Mutating a minibinder against an Oceanirhabdus DUF2004 protein

The target is a DUF2004 domain-containing protein from Oceanirhabdus, or one domain of it: MLKQELIDFLNDNNLEFIDILKDEEDYTIFRMSYKFDKLELEGANAYADEECDGDKDEWNYDFFLPYLNDMAVDNVNDILDDFCEDELDFQFIAFDVPIEETKYNDFICSISIKDNGVNLEEYLLEVME

The starting binder and first parent sequence is: MRYRRFDLMRYGKRLIFLAPEDLPDRDVPEAIREFAEEVLRDPDWDEPSAEQVRAFLDAFLAR

A model of the two together, with the target as the first chain:
């Protein structure tokens, strides 16, 4: 079910298509990244500065990185909902934002016809190596 | 203890799974699957708290 329309839509919404894990007539499983812009990173920074009373580990792991995670998940949900409308279903699993590279949040995603029984967790090991 | 966070969006429902950092990668997919099945089975489930996730993990690891 992979379509150039999907790849173009992701690129138009500042998502980076990475590759395909599975492509069938009724569904596709793919990887992509959400890329944080400067304002989003500054916002997460400001949030962590405001909320954190503790050390740098608390600043990163309790405030900064979860803020980025939440923002990416919310935005990806809105973007994929827009693509699917009432015609398709989507799922995703978002990984945490790595402390070594905070500019990206990685996802595995599925887009499918309604009532398709895709299980994304079956593809996690292929991605987590 | 630190955790690896996985945010799942499945059929319009959001779920946050916290895997202990020392949980081997090979066990993560099954842990996520069983957690999602357990939470989605609950008709009142909407978005589980961090406490509910930890309680599940404690039970899963004791098996």
């Amino acid at each position: 079910m992979l379509k150039q329309e999907l790849i173009d839509f992701l690129n138009d919404n500042n998502l980076e298509f990475i590759d395909i894990l599975k492509d069938e007539e009724d569904y596709t499983i793919f990887r992509m990244s959400y890329k944080f812009d400067k304002l989003e990173l500054e916002g997460a920074n400001a949030y962590a500065d405001e909320e954190c009373d503790g050390d740098k580990d608390e600043w990163n792991y309790d405030f900064f990185l979860p803020y980025l995670n939440d923002m990416a998940v919310d935005n990806v949900n809105d973007i994929l909902d827009d693509f699917c409308e009432d015609e398709l279903d989507f799922q995703f699993i978002a990984f945490d934002v790595p402390i070594e590279e905070t500019k990206y949040n990685d996802f595995i995603c599925s887009i499918s016809i309604k009532d398709n029984g895709v299980n994304l967790e079956e593809y996690l090991l292929e991605v987590m190596e | 203890m630190r955790y690896r966070r996985f945010d799942l969006m499945r059929y319009g429902k959001r779920l946050i799974f916290l895997a202990p950092e020392d949980l081997p990668d090979r066990d993560v997919p099954e842990a996520i699957r069983e957690f999602a099945e357990e939470v989605l089975r609950d008709p009142d489930w909407d978005e589980p708290s961090a406490e509910q996730v930890r309680a599940f993990l404690d039970a899963f690891l004791a098996r």

All structures and binding outcomes here are computed predictions, not experimental measurements.

Round 1 tries R5->K/F6->Y in the binder's first strand. Benchmarked against the parent sequence, the variant ranks lower for predicted binding. K5 keeps the salt bridge to target D70 but loses the backbone-to-backbone hydrogen bond with target D96, while Y6 rests on target I93 and F95 as F6 does. Looser strand pairing may be the cost, though neither mutation is tested alone.

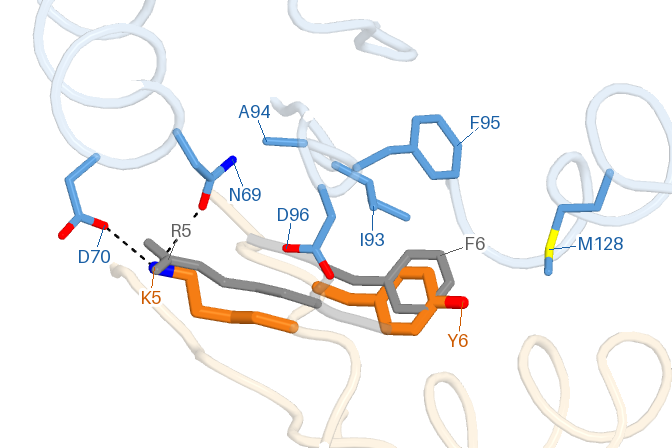
R5->K/F6->Y near target D70, I93, F95 and D96, with old side chains gray, new ones orange and target residues blue. The close-ups each come from a single predicted structure, whose polar contacts are dashed; the text follows the consensus of the predictions, so the two can differ.

Round 2 combines F6->Y/M9->I/P29->L. Basically, this leaves predicted binding where it is, and the parent stays. In the strand, Y6 gives up target I93, and I9 gives up target N77 while holding F92. In the first helix, L29 trades target E121 for M128, and binder R26 reaches target L125. The gains and losses may cancel.

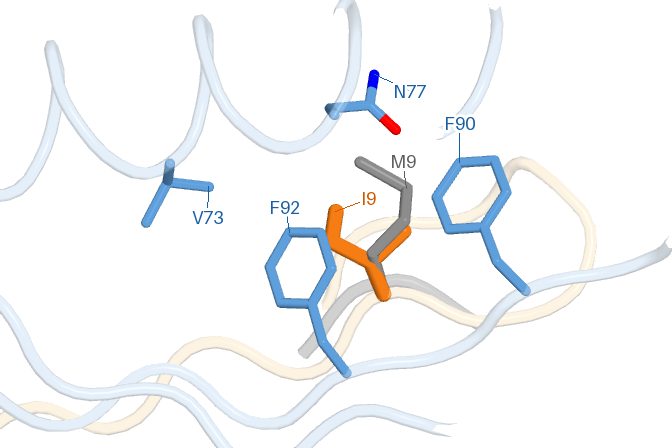
M9->I beside target V73, N77 and F92.

Round 3 brings M9->Y/V28->F. In terms of binding the target, these mutations are expected to make the binder far inferior to the parent sequence. In the parent, M9 lies against target N77 and F92, and V28 against target M128. The variant cannot be placed reliably, so its contacts are unknown, but either aromatic ring might be too bulky.

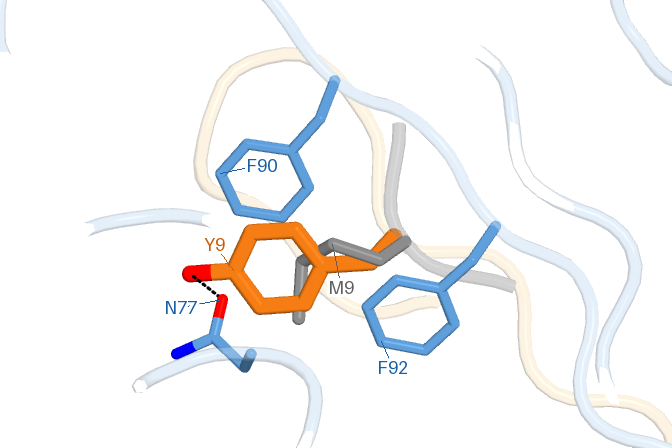
M9->Y beside target N77, F90 and F92.

In round 4, the binder receives R5->V/F6->H. The predicted outcome for binding is a steep decline, with no dependable model of the complex. Valine cannot reproduce R5's salt bridge to target D70, and histidine is a more polar partner for target I93 and F95. Either could contribute.

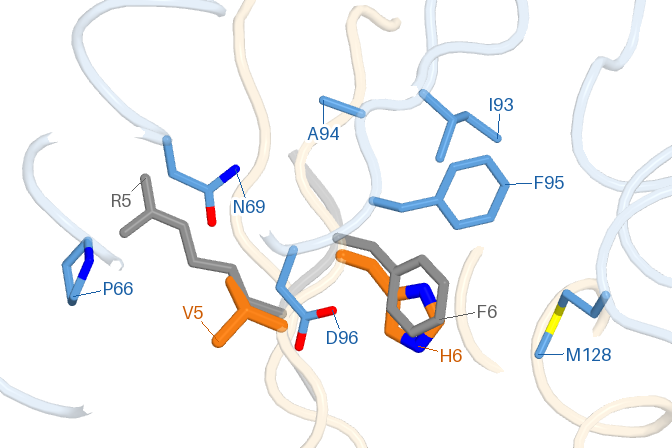
R5->V/F6->H laid onto the parent's pose, near target N69, I93, F95 and D96.

Round 5 tests F6->M/P29->V/I32->L. With these mutations, predicted binding comes out stronger than for the parent sequence. M6 keeps target I93 and F95, V29 adds target M128 to the contacts with E121, L124 and L125, and L32 only grazes target I93. Binder D25 and V28 let go of M128, while R26 hydrogen-bonds to the backbone of target L125 and R10 settles against target Q91. The helix may sit better on this hydrophobic patch, but no single mutation can take the credit. The variant becomes the parent.

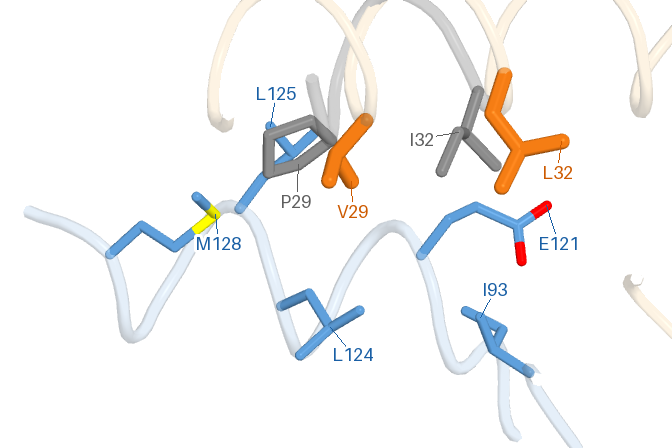
P29->V/I32->L near target I93, E121, L124, L125 and M128.

Round 6 introduces L8->D/R10->G/Y11->F at the end of the first strand and in the next loop. Compared with the parent sequence, the variant ranks far lower for predicted binding and has no trustworthy pose. D8 brings a negative charge near target I93 and E121, G10 removes the salt bridge to E121, and F11 strips the hydroxyl from a ring beside target D89. Each is a plausible liability.

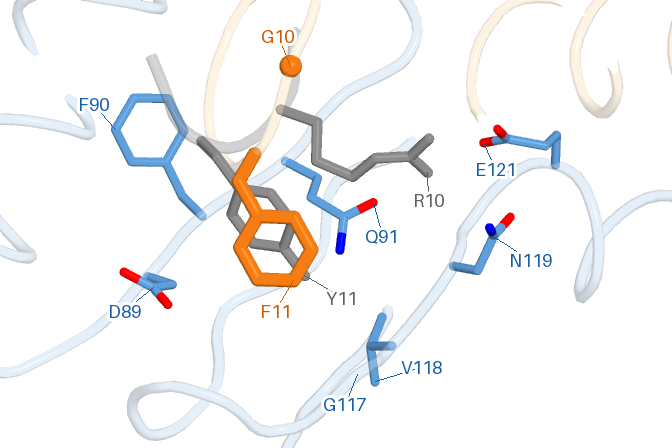
R10->G/Y11->F laid onto the parent's pose, near target D89, Q91 and E121.

Round 7 tries D7->T/R14->W/E37->A. Together, they push predicted binding downward. T7 and A37 remove negative charges near target D70 and E122 respectively, which ought to help. However, W14 in the second strand exchanges salt bridges with target D70 and D74 for packing on N77 and F92. On so acidic a surface, the lost positive charge may outweigh the rest.

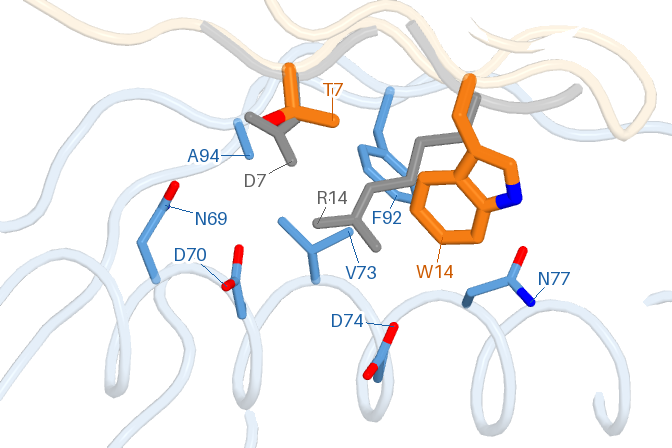
D7->T/R14->W near target D70, V73, D74, N77 and F92.

Round 8 makes the single mutation D25->N. For binding the target, the variant is predicted to be on par with the parent sequence. Both side chains merely brush target M128 from the first helix, so the charge here seems to matter little. The parent is kept.

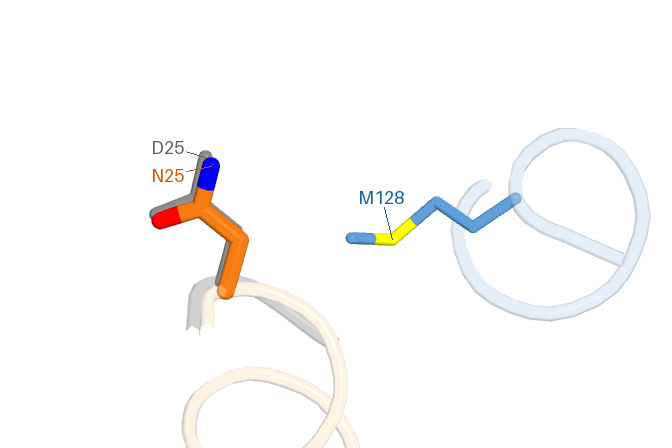
D25->N beside target M128.

Round 9 changes the binder by R10->V. The computed result is a large decline in binding. Valine still touches target Q91 but cannot form the salt bridge with target E121, and further along the strand binder R5 loses a hydrogen bond to target D96. Since this mutation stands alone, it is good evidence that the long, positive side chain helps anchor the strand.

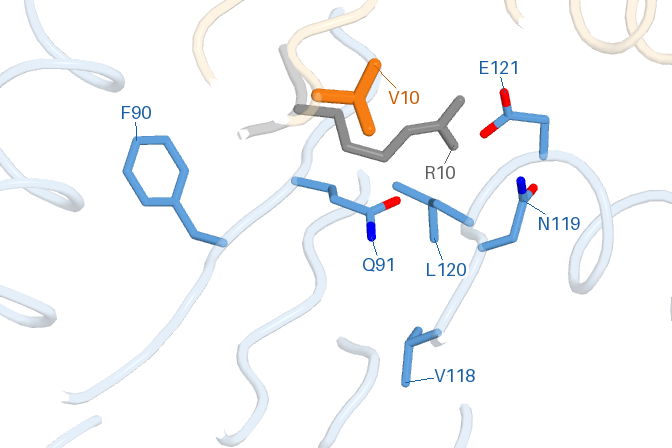
R10->V near target Q91 and E121.

Round 10 takes M9->I alone. With it, modelled binding comes out about equal to that of the parent sequence, which is retained. I9 keeps both the packing and the backbone hydrogen bond with target F92, and swaps target N77 for V73. Either medium-sized hydrophobic side chain apparently serves.

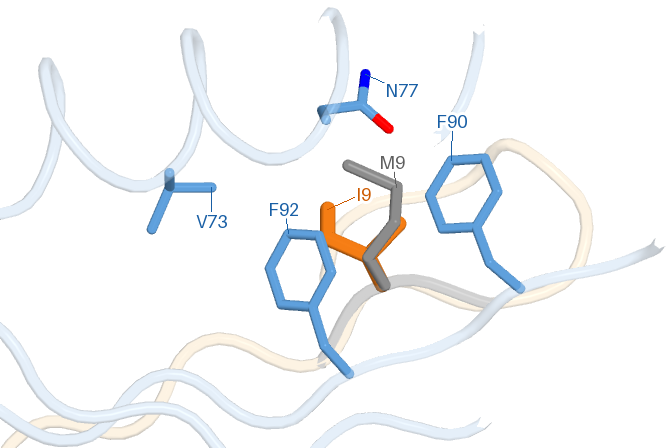
M9->I near target V73, N77, F90 and F92.

Round 11 pairs M6->F/A36->V. Set against the parent sequence, the variant ranks about equally for predicted binding and is not adopted. F6 holds target F95 but leaves I93, which binder L8 picks up, and R10 gains a hydrogen bond to the backbone of target F92. In the helix, V36 skims target E121 just as alanine does. Restoring phenylalanine at little apparent cost suggests that methionine is not essential at position 6.

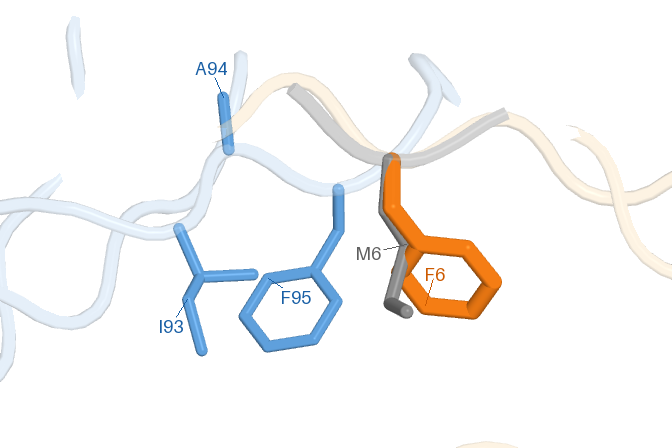
M6->F beside target I93 and F95.

Round 12 tests D25->P. Essentially, it moves predicted binding neither up nor down, and the parent stands. Proline has the same faint contact with target M128 as aspartate, and it is often tolerated near the start of a helix.

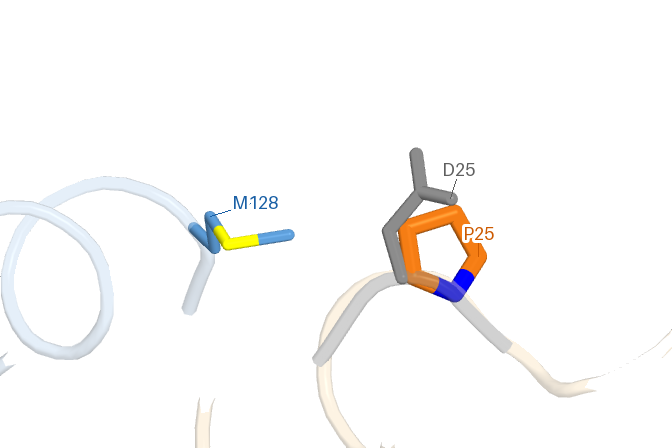
D25->P near target M128.

Round 13 tries D7->V. As a partner for the target, the variant is predicted to be superior to the parent sequence. V7 keeps the packing on target V73 and the backbone hydrogen bond with target A94, without placing a negative charge near target D70. Nearby, binder R5 switches from packing on target N69 to hydrogen-bonding with it, and R14 leaves V73. Relief of repulsion and valine's liking for strands probably explain the gain. Threonine offers similar relief in round 7, where the accompanying mutations may mask it. V7 is carried forward.

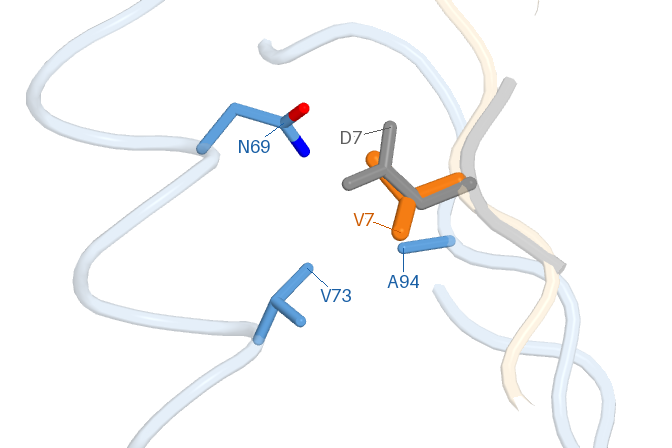
D7->V near target N69, V73 and A94.

In round 14, the mutations are D25->P/D46->E. The predicted outcome for binding is an improvement, and both enter the parent sequence. P25 still only brushes target M128, and loop position 46 has no lasting target contact with either side chain. Binder R5 regains its packing on target N69, but the contacts do not really explain the result. D25->P is neutral on the earlier parent and D46->E is never tried alone, so the credit remains open.

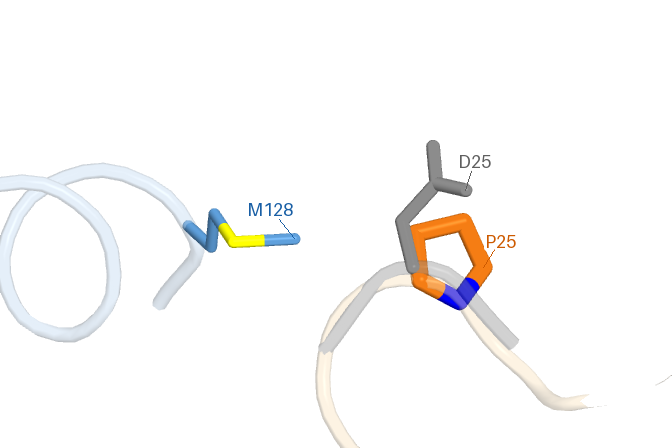
D25->P next to target M128.

Round 15 combines L8->V/A19->V/W45->K. With these, predicted binding comes out far weaker than for the parent sequence. V8, like leucine, lies at the fringe of target F92, I93 and E121, while positions 19, in the second strand, and 45, in a loop, make no stable target contact. Yet binder R5 loses its packing on target N69 and a hydrogen bond to D96, and Y11 leaves target D89, despite a new salt bridge from R33 to target E122. A disturbance of the binder's own fold could be responsible.

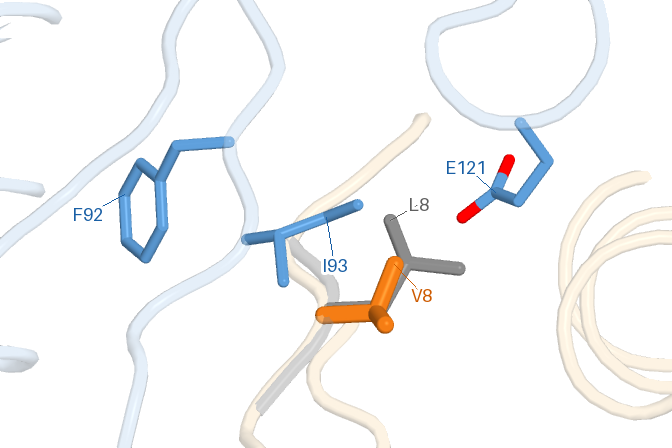
L8->V near target F92, I93 and E121.

Round 16 places F60->W in the second helix. Benchmarked against the parent sequence, it ranks about the same for predicted binding and is left behind. Neither ring engages the target, and the binder seems to accommodate the larger one.

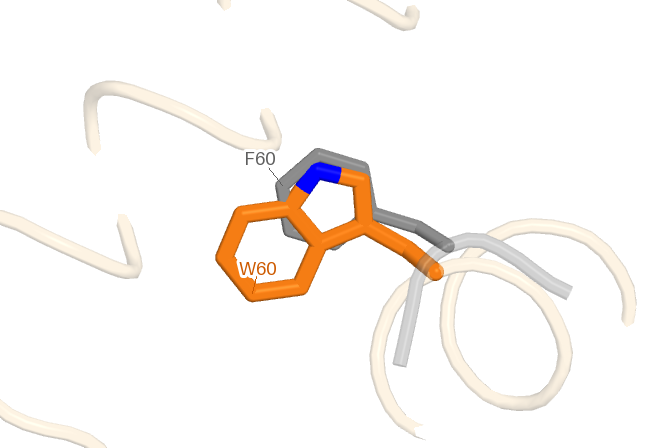
F60->W, with no target residue close enough to draw.

Round 17 tries L8->W/R10->Y. Overall, the pair pushes predicted binding downward. W8 makes new contacts, hydrogen-bonding to target Q91 and packing on I93 and E121. Y10, however, loses arginine's hydrogen bond to Q91 and salt bridge to E121, and binder R5 and R26 lose hydrogen bonds to target D96 and L125 respectively. As round 9 suggests, R10 is hard to replace, though tryptophan may offset part of the loss.

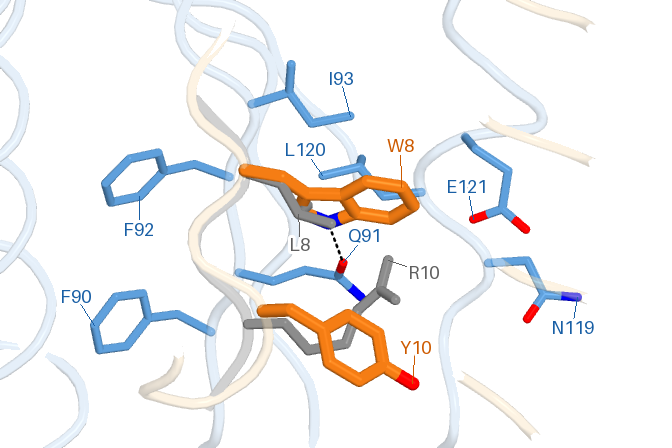
L8->W/R10->Y near target Q91, I93 and E121.

Round 18 introduces L8->V/A19->V/A36->L. In terms of binding, the variant is predicted to be far inferior to the parent sequence, and no convincing complex emerges. In the parent, L8 and A36 are only at the margin of the interface, near target E121, and A19 is outside it. The mutations shared with round 15 again hint at trouble in the binder's internal packing.

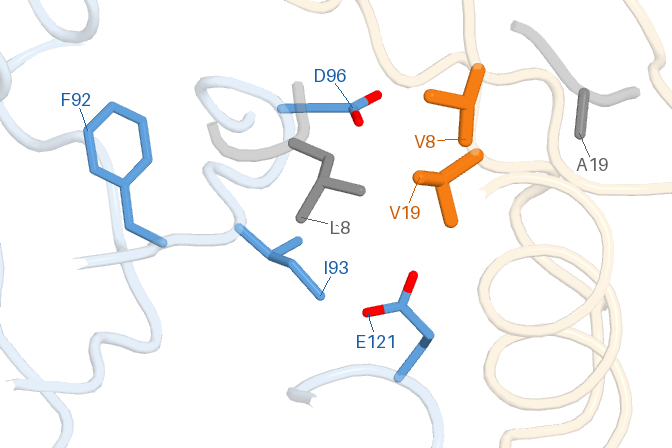
L8->V/A19->V laid onto the parent's pose, with target F92, I93, D96 and E121.

Round 19 applies A19->V/Q52->E, the latter in the second helix. The modelled outcome is a sharp decline in binding. Neither position holds the target before or after, but binder R5 again loses a hydrogen bond to target D96, and target E122 gains both a salt bridge with binder R33 and an unfavorable neighbor in binder E37. All the variants carrying A19->V fare much worse, so the larger side chain may distort the sheet, although it is never tested alone.

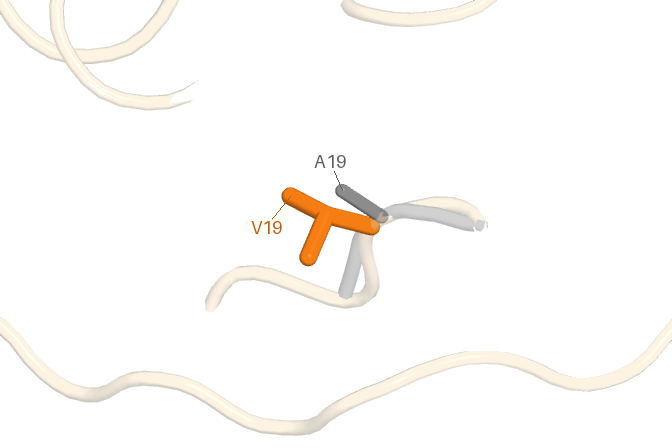
A19->V, with no target residue near enough to show.

The best design overall comes from round 14. It carries F6->M/D7->V/D25->P/P29->V/I32->L/D46->E, has a confidently modelled interface, and is predicted to bind far better than the starting binder.

Its sequence is: MRYRRMVLMRYGKRLIFLAPEDLPPRDVVEALREFAEEVLRDPDWEEPSAEQVRAFLDAFLAR

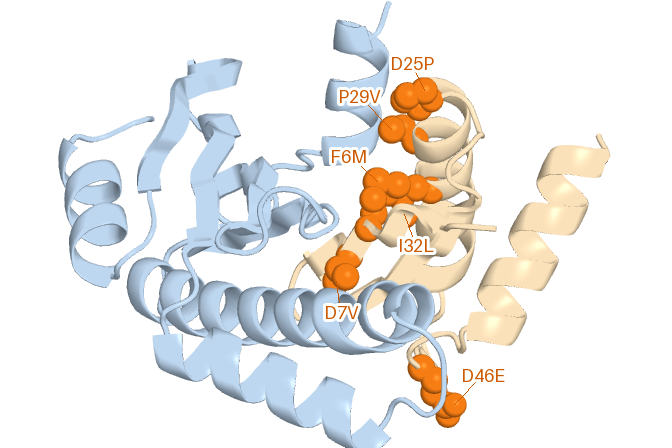
The final complex, with the target pale blue, the binder pale orange and side chains that differ from the start as orange spheres.

The predictions favor a binder whose first strand pairs with the target's backbone, through binder positions 5, 7 and 9 against target D96, A94 and F92. On this acidic surface they favor arginine at 10, reaching target Q91 and E121, and probably at 5, reaching target N69 and D70. Between these, they favor hydrophobic side chains: methionine or phenylalanine at 6 against target F95, valine at 7 against V73, and methionine or isoleucine at 9 against F92. At the edges, binder R2 meets target D57 and Y61, and binder Y11 meets target D89 and Q91.

The first helix supplies the other contact patch, where the favored design sets V29 against target L124, L125 and M128, flanked by binder R26, E30 and R33. Positions 25 and 60 appear tolerant. The predictions argue most directly against an acid at 7 and the loss of R10. From combined mutations, they also caution against replacing R14, putting aromatic rings at 9 and 28 together, and enlarging A19, even though it makes no steady contact with the target.